Engineer: The target is large ribosomal subunit protein eL33: MKGKILSYRRGRRKQNVNQMLIEVENVTSKEDAEKLVGKKLVWETPGGREIKGELIAVHGGKGVLRAKFERNLPGQSITTFVEIEG

The starting antibody Fv, numbered sequentially along each chain, is: VH: EVQLVESGGGLVQPGGSLRLSCAASGFTVSSYAMHWVRQAPGKGLEWVAEFEAGYDISYYADSVKGRFTISADTSKNTAYLQMNSLRAEDTAVYYCARLDYDRIGGERRLRLAYWGQGTLVTVSS VL: DIQMTQSPSSLSASVGDRVTITCRASQSIGNLLAWYQQKPGKAPKLLIYSASILQSGVPSRFSGSRSGTDFTLTISSLQPEDFATYYCQQLYDGSYTFGQGTKVEIK

Predicted complex (target, then binder):
Amino acid sequence: MKGKILSYRRGRRKQNVNQMLIEVENVTSKEDAEKLVGKKLVWETPGGREIKGELIAVHGGKGVLRAKFERNLPGQSITTFVEIEG
Amino acid sequence: EVQLVESGGGLVQPGGSLRLSCAASGFTVSSYAMHWVRQAPGKGLEWVAEFEAGYDISYYADSVKGRFTISADTSKNTAYLQMNSLRAEDTAVYYCARLDYDRIGGERRLRLAYWGQGTLVTVSS
Amino acid sequence: DIQMTQSPSSLSASVGDRVTITCRASQSIGNLLAWYQQKPGKAPKLLIYSASILQSGVPSRFSGSRSGTDFTLTISSLQPEDFATYYCQQLYDGSYTFGQGTKVEIK
Repeated sequence: MKGKILSYRRGRRKQNVNQMLIEVENVTSKEDAEKLVGKKLVWETPGGREIKGELIAVHGGKGVLRAKFERNLPGQSITTFVEIEG
Repeated sequence: EVQLVESGGGLVQPGGSLRLSCAASGFTVSSYAMHWVRQAPGKGLEWVAEFEAGYDISYYADSVKGRFTISADTSKNTAYLQMNSLRAEDTAVYYCARLDYDRIGGERRLRLAYWGQGTLVTVSS
Repeated sequence: DIQMTQSPSSLSASVGDRVTITCRASQSIGNLLAWYQQKPGKAPKLLIYSASILQSGVPSRFSGSRSGTDFTLTISSLQPEDFATYYCQQLYDGSYTFGQGTKVEIK
């Protein structure tokens, strides 16, 4: 299934934040989003590299999730898509 | 008509610095992942670094991490490899290459399809 | 890093022989493997990518295959111009490592 990268999640210290907010297709409620916590996801660079991540928590009540990736994603990743397992 | 031309190689003392250039024609450097691969005299190929200039994404081999920096100048359509703290074991011919990538049937297909002629770096006292 | 173990290190063969070169990956890499030919004093030339796809302009006597983490380059009938060193490269992740090379010498 596909997700859209909405933004970075900002923490208290900028350099310690590597979480992204993800909007998942056909997921608009907190209940449905909770079912996706723990799923793996992949952001693909234009050069064909895979940067792997995991959906770690629900964010808010509209079905948005937080993802943590193995390295920080570039700002140009915002508005692009990720592939979510399952 | 894709062409890659490396330059900037030469003789340098240990601990010194050198910047290699990879001038590209027939394509836009910012649209591809550009790679550096080196080959010590009489030895095999060693992958060194990769840069996706459009997204400012880089990867480095452990042997060069912290000493080498890959970059590009999109206005000159040129990739660069800045080499600092050079060691004798960095002596090699350095090739730049363009990674070609597509996805067919959900499968990534990657290859270094285009290579320059190489530039020799000799690190010696 | 993913290690690529290439064998043999060198071989001698006659024109017309079938030649087989292997690479083994230290972990699963799917089909993300390329084969290159390099002649002395020249840059490497891509032969095969994605384990088995022949690059445009490469003669059909070259072929590639995969069984698990084992990859094979085959030259079905060796020609004089095939005297070269051959390298595999994994393109799955991390440092895109090469095998150590196989030098093919004509008897």

Analyst: All structures and binding outcomes here are computed predictions, and none has been measured.

Engineer: What happens in the first trial, VH tyrosine 59 to aspartate?

Analyst: Predicted binding is greatly reduced. In CDR-H2, Tyr59 lies against the target's Arg49 and Arg71. Aspartate could complement their charge, but the variant has no reliable placement, suggesting that the ring's broad surface matters more.

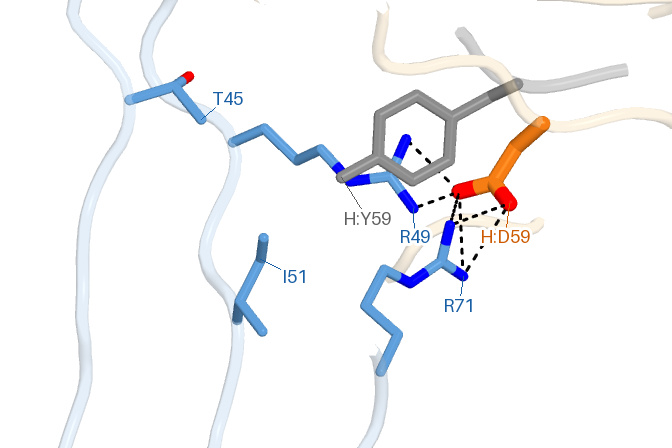
VH tyrosine 59 to aspartate near target Arg49 and Arg71, with the old side chain gray, the new one orange and target residues blue. These views use one predicted model apiece and draw its polar contacts as dashes; the discussion ignores those that don't recur across predictions.

Engineer: And VH leucine 110 to phenylalanine, in CDR-H3?

Analyst: The modelled interaction gets much weaker. Leu110 rests on the target's Gly48, and with phenylalanine the complex becomes uncertain. A rigid ring may not fit so near the target's backbone.

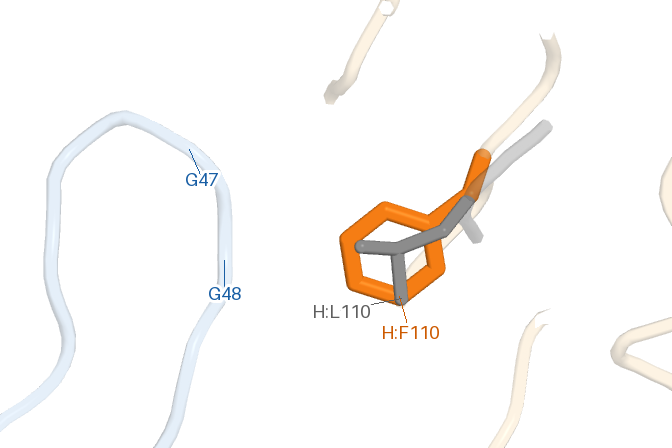
VH leucine 110 to phenylalanine, beside target Gly47 and Gly48.

Engineer: What about VL glycine 94 to arginine, in CDR-L3?

Analyst: Predicted binding falls sharply. Gly94 hydrogen-bonds through its backbone to the target's Arg49, while the variant finds no dependable binding arrangement. Added bulk and positive charge beside that arginine are plausible causes.

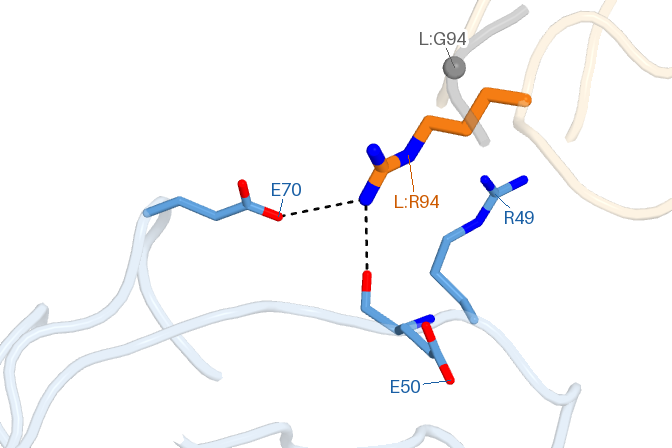
VL glycine 94 to arginine, near target Arg49, Glu50 and Glu70.

Engineer: Suppose VH arginine 108 to serine comes with VL tyrosine 96 to tryptophan?

Analyst: The modelled interaction is far weaker. Arg108 in CDR-H3 forms a salt bridge with the target's Glu50 and a hydrogen bond to its Gly48 backbone. Tyr96 in CDR-L3 lies against target Arg49 and hydrogen-bonds to it. Serine lacks the reach and charge, and tryptophan the hydroxyl, but the resulting complex is too uncertain to show which matters.

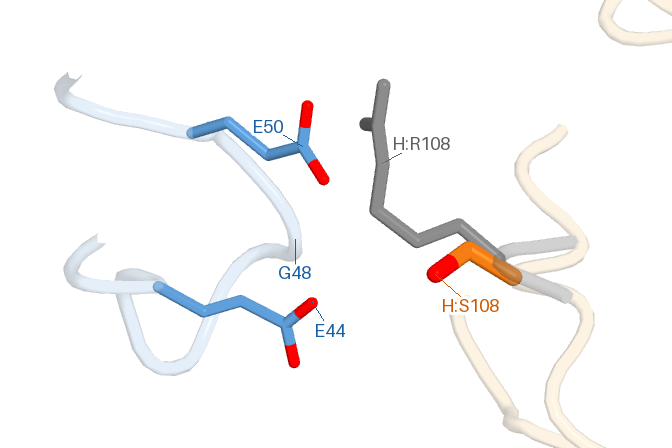
VH arginine 108 to serine, overlaid on the earlier design's pose, with target Glu44, Gly48 and Glu50.

Engineer: How does VH tyrosine 55 to isoleucine fare?

Analyst: Predicted binding is improved, making this the best design so far. In CDR-H2, Tyr55 touches the target's Trp43, Pro46 and Gln76. Isoleucine keeps those and adds Thr45 and Pro74, so a compact, branched side chain seems to suit this largely nonpolar patch. VH Ile57 loses target Thr45 and VH Leu110 loses Gly48, while VH Glu52 settles against Gly47.

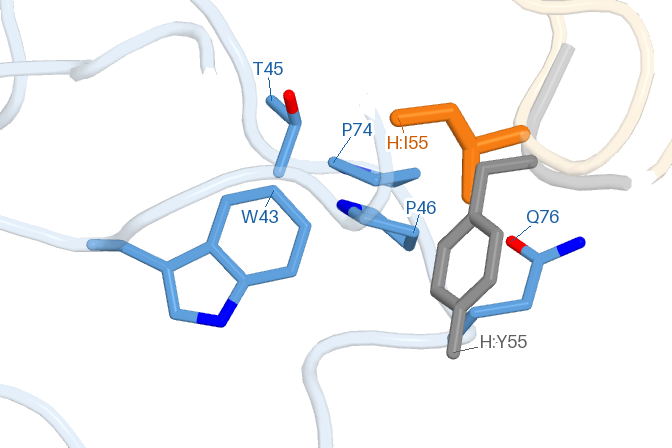
VH tyrosine 55 to isoleucine, among target Trp43, Thr45, Pro46, Pro74 and Gln76.

Engineer: With Ile55 carried forward, what about VH glutamate 52 to threonine plus VL tyrosine 96 to methionine?

Analyst: Predicted binding is heavily reduced. Glu52 in CDR-H2 hydrogen-bonds to the target's Thr45 and Gly47 backbone, whereas the shorter threonine only meets Pro46. Met96 scarcely reaches target Arg49, and VL Asp93 loses its salt bridge there. Polar contacts disappear at both sites, so either mutation could be responsible.

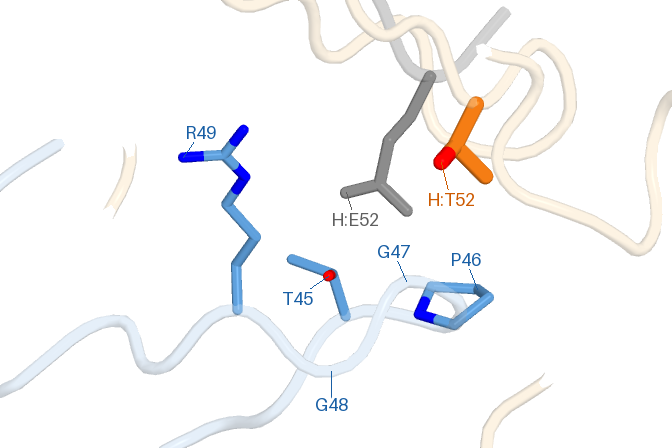
VH glutamate 52 to threonine, beside the target stretch from Thr45 to Arg49.

Engineer: And VH glutamate 50 to isoleucine with VL tyrosine 96 to phenylalanine?

Analyst: The modelled interaction weakens greatly. Both new side chains still touch the target's Arg49, but the salt bridge from Glu50 in CDR-H2 and the hydrogen bond from Tyr96 are gone. VL Asp93 and Gly94 also lose their bonds to it. That arginine apparently needs polar partners as well as cover.

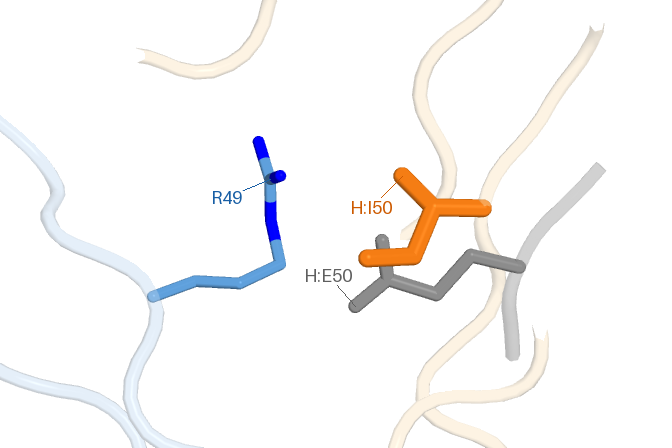
VH glutamate 50 to isoleucine, next to target Arg49.

Engineer: What comes of VH glutamate 50 to aspartate with VL aspartate 93 to serine?

Analyst: The modelled interaction gets stronger, and this becomes the best design so far. Asp50 keeps the salt bridge to the target's Arg49 with a shorter side chain. In CDR-L3, Ser93 gives up Asp93's salt bridges to target Arg49 and Lys52, while VH Leu110 regains target Gly48. These contacts do not clearly explain the gain, and neither mutation can be credited alone.

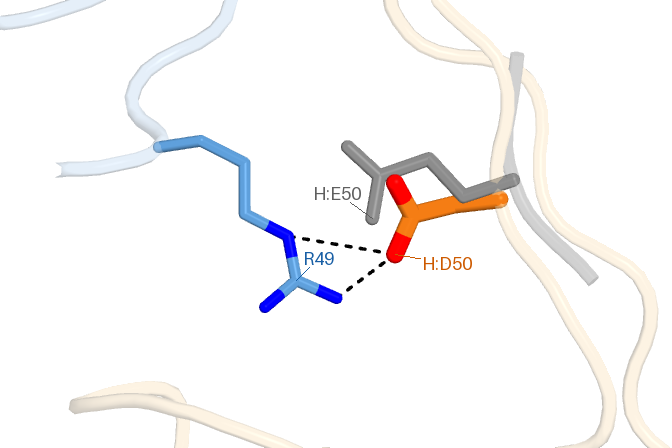
VH glutamate 50 to aspartate, next to target Arg49.

Engineer: Keeping both, what does VH arginine 103 to lysine do?

Analyst: Predicted binding is essentially unchanged, so Arg103 stays in CDR-H3. Lysine, also positive, preserves the salt bridge to the target's Glu44, although VH Arg108 loses its own bridge to that residue.

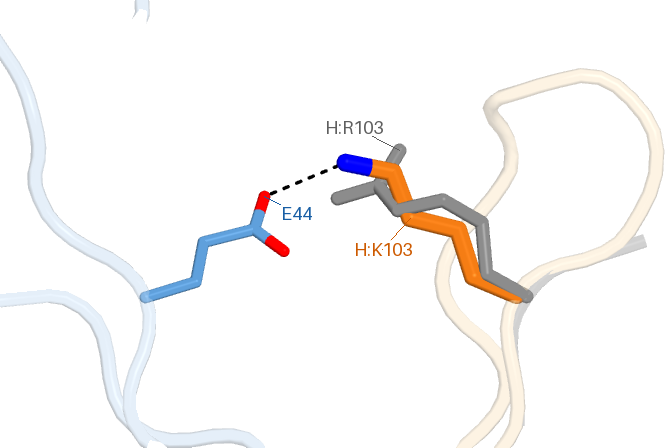
VH arginine 103 to lysine, facing target Glu44.

Engineer: And VH arginine 103 to histidine with VL tyrosine 92 to histidine?

Analyst: The modelled interaction holds about level, and neither is kept. His103 trades the salt bridge to the target's Glu44 for a hydrogen bond, so a polar partner may suffice. Position 92 in CDR-L3 makes no consistent target contact with either side chain.

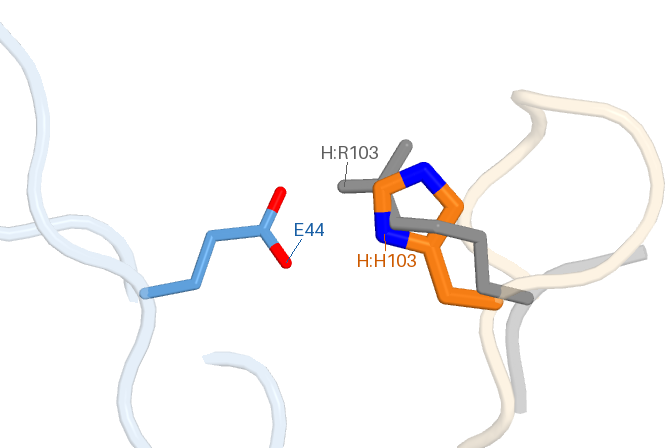
VH arginine 103 to histidine, facing target Glu44.

Engineer: What about VH tyrosine 101 to leucine, in CDR-H3?

Analyst: There is little change in predicted binding, and Tyr101 stays. It hydrogen-bonds to the target's Glu44 and covers Pro46, Gly47 and Gly48, of which leucine keeps only Gly47. Neighbours may compensate: VH Arg103 bonds to the target's Thr45 backbone, and VH Arg108 replaces VH Leu110 against Gly48.

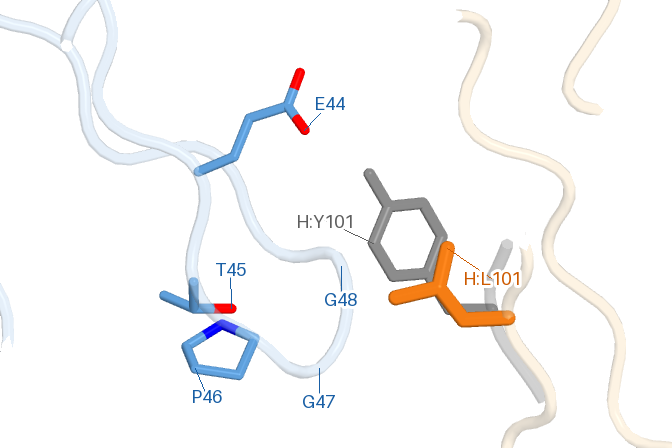
VH tyrosine 101 to leucine, along the target stretch from Glu44 to Gly48.

Engineer: How about VH isoleucine 55 to leucine with VH serine 58 to glycine?

Analyst: Predicted binding is reduced. Leucine touches everything Ile55 does, plus the target's Pro46, but Gly58 loses Ser58's backbone hydrogen bond to target Arg71. Glycine may loosen CDR-H2, though leucine's different shape could also contribute.

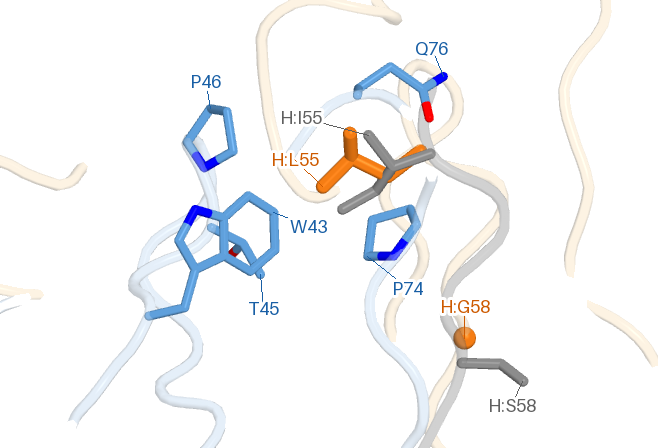
VH isoleucine 55 to leucine, paired with VH serine 58 to glycine, near target Trp43, Thr45, Pro46, Pro74 and Gln76.

Engineer: And VH isoleucine 57 to tyrosine with VH arginine 103 to proline?

Analyst: The modelled interaction gets weaker. Ile57 in CDR-H2 touches the target's Pro74, and tyrosine adds Thr45, Ile51, Arg71 and a hydrogen bond to the Asn72 backbone. Pro103, however, loses target Glu44 and may distort CDR-H3. The wider contact does not rescue the pair, and tyrosine's own effect remains unknown.

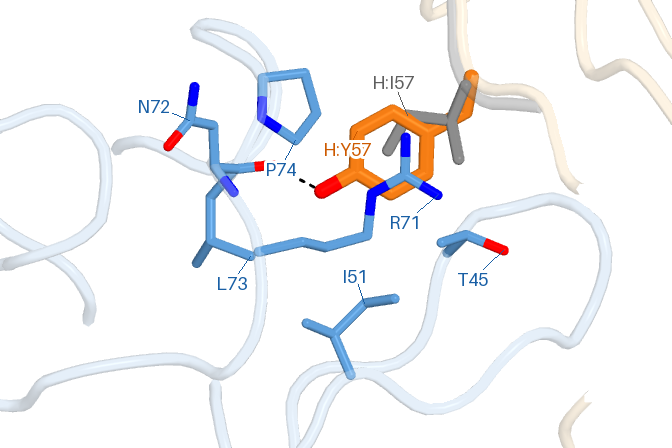
VH isoleucine 57 to tyrosine, among target Thr45, Ile51, Arg71, Asn72 and Pro74.

Engineer: What if the mutation is VH isoleucine 55 to tyrosine, the starting residue?

Analyst: Predicted binding declines. Tyrosine keeps the target's Trp43, Pro74 and Gln76 but exchanges Thr45 for Pro46. Although VH Ile57 picks up target Trp43 and Thr45, isoleucine again appears the better fit at 55.

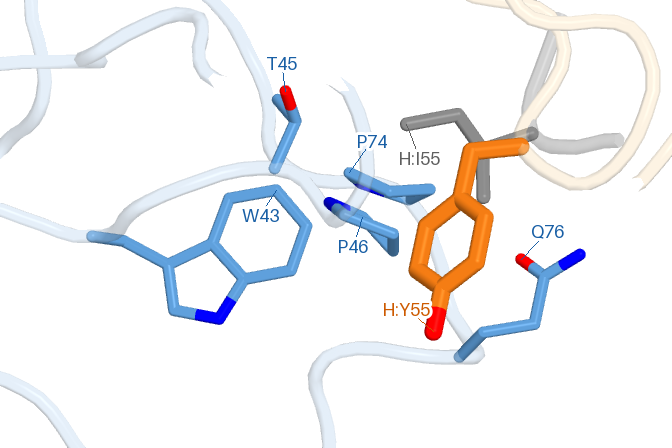
VH isoleucine 55 to tyrosine, among target Trp43, Thr45, Pro46, Pro74 and Gln76.

Engineer: What does VH tyrosine 59 to glutamine give?

Analyst: A weaker modelled interaction. Glutamine still lies against the target's Arg49, but VL Tyr96 loses its hydrogen bond to that arginine. Together with the aspartate result, this suggests the ring helps hold it in place.

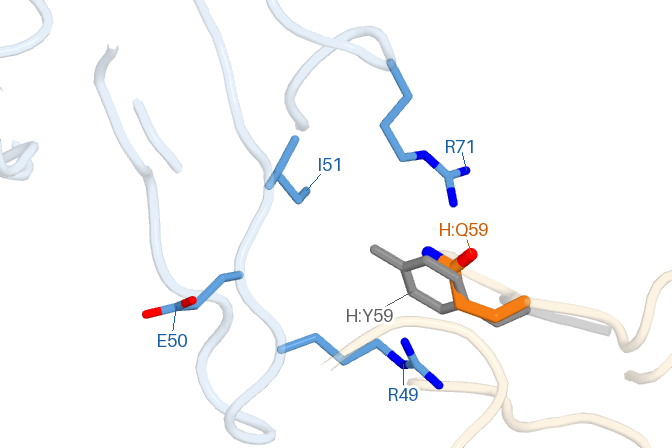
VH tyrosine 59 to glutamine, near target Arg49, Glu50, Ile51 and Arg71.

Engineer: And VH glutamate 52 to tyrosine with VL glycine 94 to tryptophan?

Analyst: Predicted binding drops steeply. Tyr52 rests on the target's Pro46 and Gly47 without glutamate's hydrogen bonds to Thr45 and Gly47. Trp94 retains the backbone bond to target Arg49. The lost bonds are a likely cause, but bulk at 94 may also hurt.

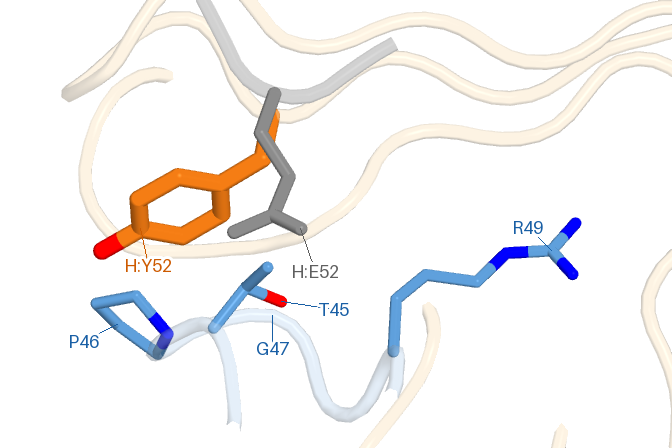
VH glutamate 52 to tyrosine, beside target Thr45, Pro46, Gly47 and Arg49.

Engineer: What about VH glycine 54 to lysine with VH isoleucine 55 to tyrosine?

Analyst: The modelled interaction is weaker. Lys54 in CDR-H2 keeps glycine's backbone hydrogen bond to the target's Gln76, while Tyr55 again misses target Thr45. Tyrosine alone already reduces predicted binding, so lysine cannot be singled out.

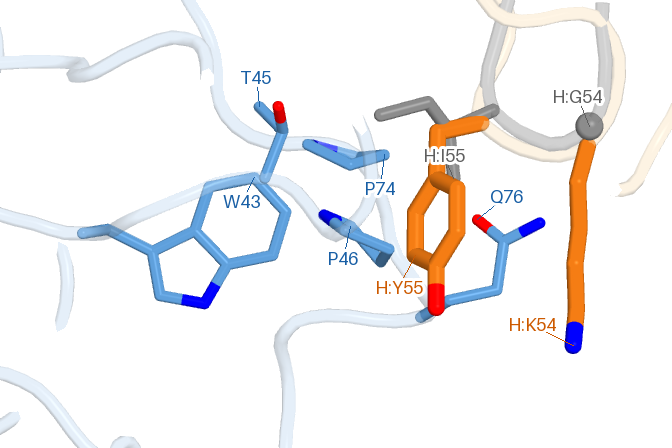
VH isoleucine 55 to tyrosine with VH glycine 54 to lysine, near target Trp43, Thr45, Pro46, Pro74 and Gln76.

Engineer: Which design is best overall?

Analyst: The one carrying VH tyrosine 55 to isoleucine, VH glutamate 50 to aspartate and VL aspartate 93 to serine. Its predicted binding is far better than at the start, with moderate confidence in the modelled interface.

Its sequence is: VH: EVQLVESGGGLVQPGGSLRLSCAASGFTVSSYAMHWVRQAPGKGLEWVADFEAGIDISYYADSVKGRFTISADTSKNTAYLQMNSLRAEDTAVYYCARLDYDRIGGERRLRLAYWGQGTLVTVSS VL: DIQMTQSPSSLSASVGDRVTITCRASQSIGNLLAWYQQKPGKAPKLLIYSASILQSGVPSRFSGSRSGTDFTLTISSLQPEDFATYYCQQLYSGSYTFGQGTKVEIK

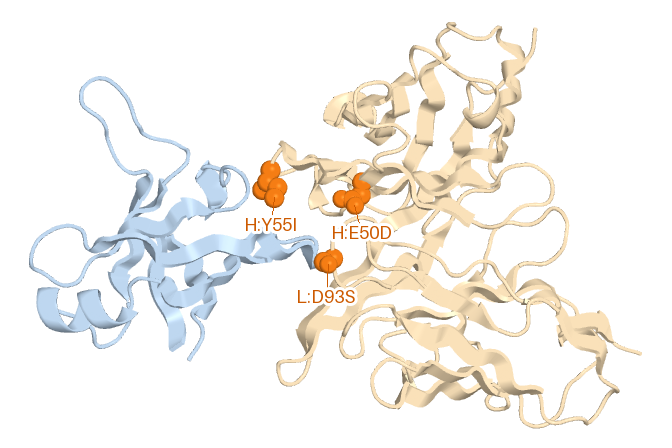
The whole final complex, with the target pale blue, the binder pale orange and side chains that differ from the start as orange spheres.

Engineer: So what does this target want from a binder?

Analyst: The predictions favor surrounding the target's Arg49 with an acid at VH 50, tyrosines at VH 59 and VL 96, and the backbone of VL Gly94. Serine suits VL 93, at least alongside VH Asp50. On the target's patch of Trp43, Thr45 and Pro74, they favor isoleucine over tyrosine at VH 55.

They also support keeping VH Glu52 bonded to the target's Thr45 and Gly47, VH Ser58 to Arg71, and VH Arg108 to Glu44 and Glu50, though the evidence comes from paired mutations. There is more freedom near target Glu44, where VH 103 accepts lysine or histidine and VH 101 accepts leucine. The predictions argue against large side chains at VL 94, phenylalanine at VH 110, and trading the polar contacts around the target's Thr45, Gly47 and Arg49 for nonpolar surface alone.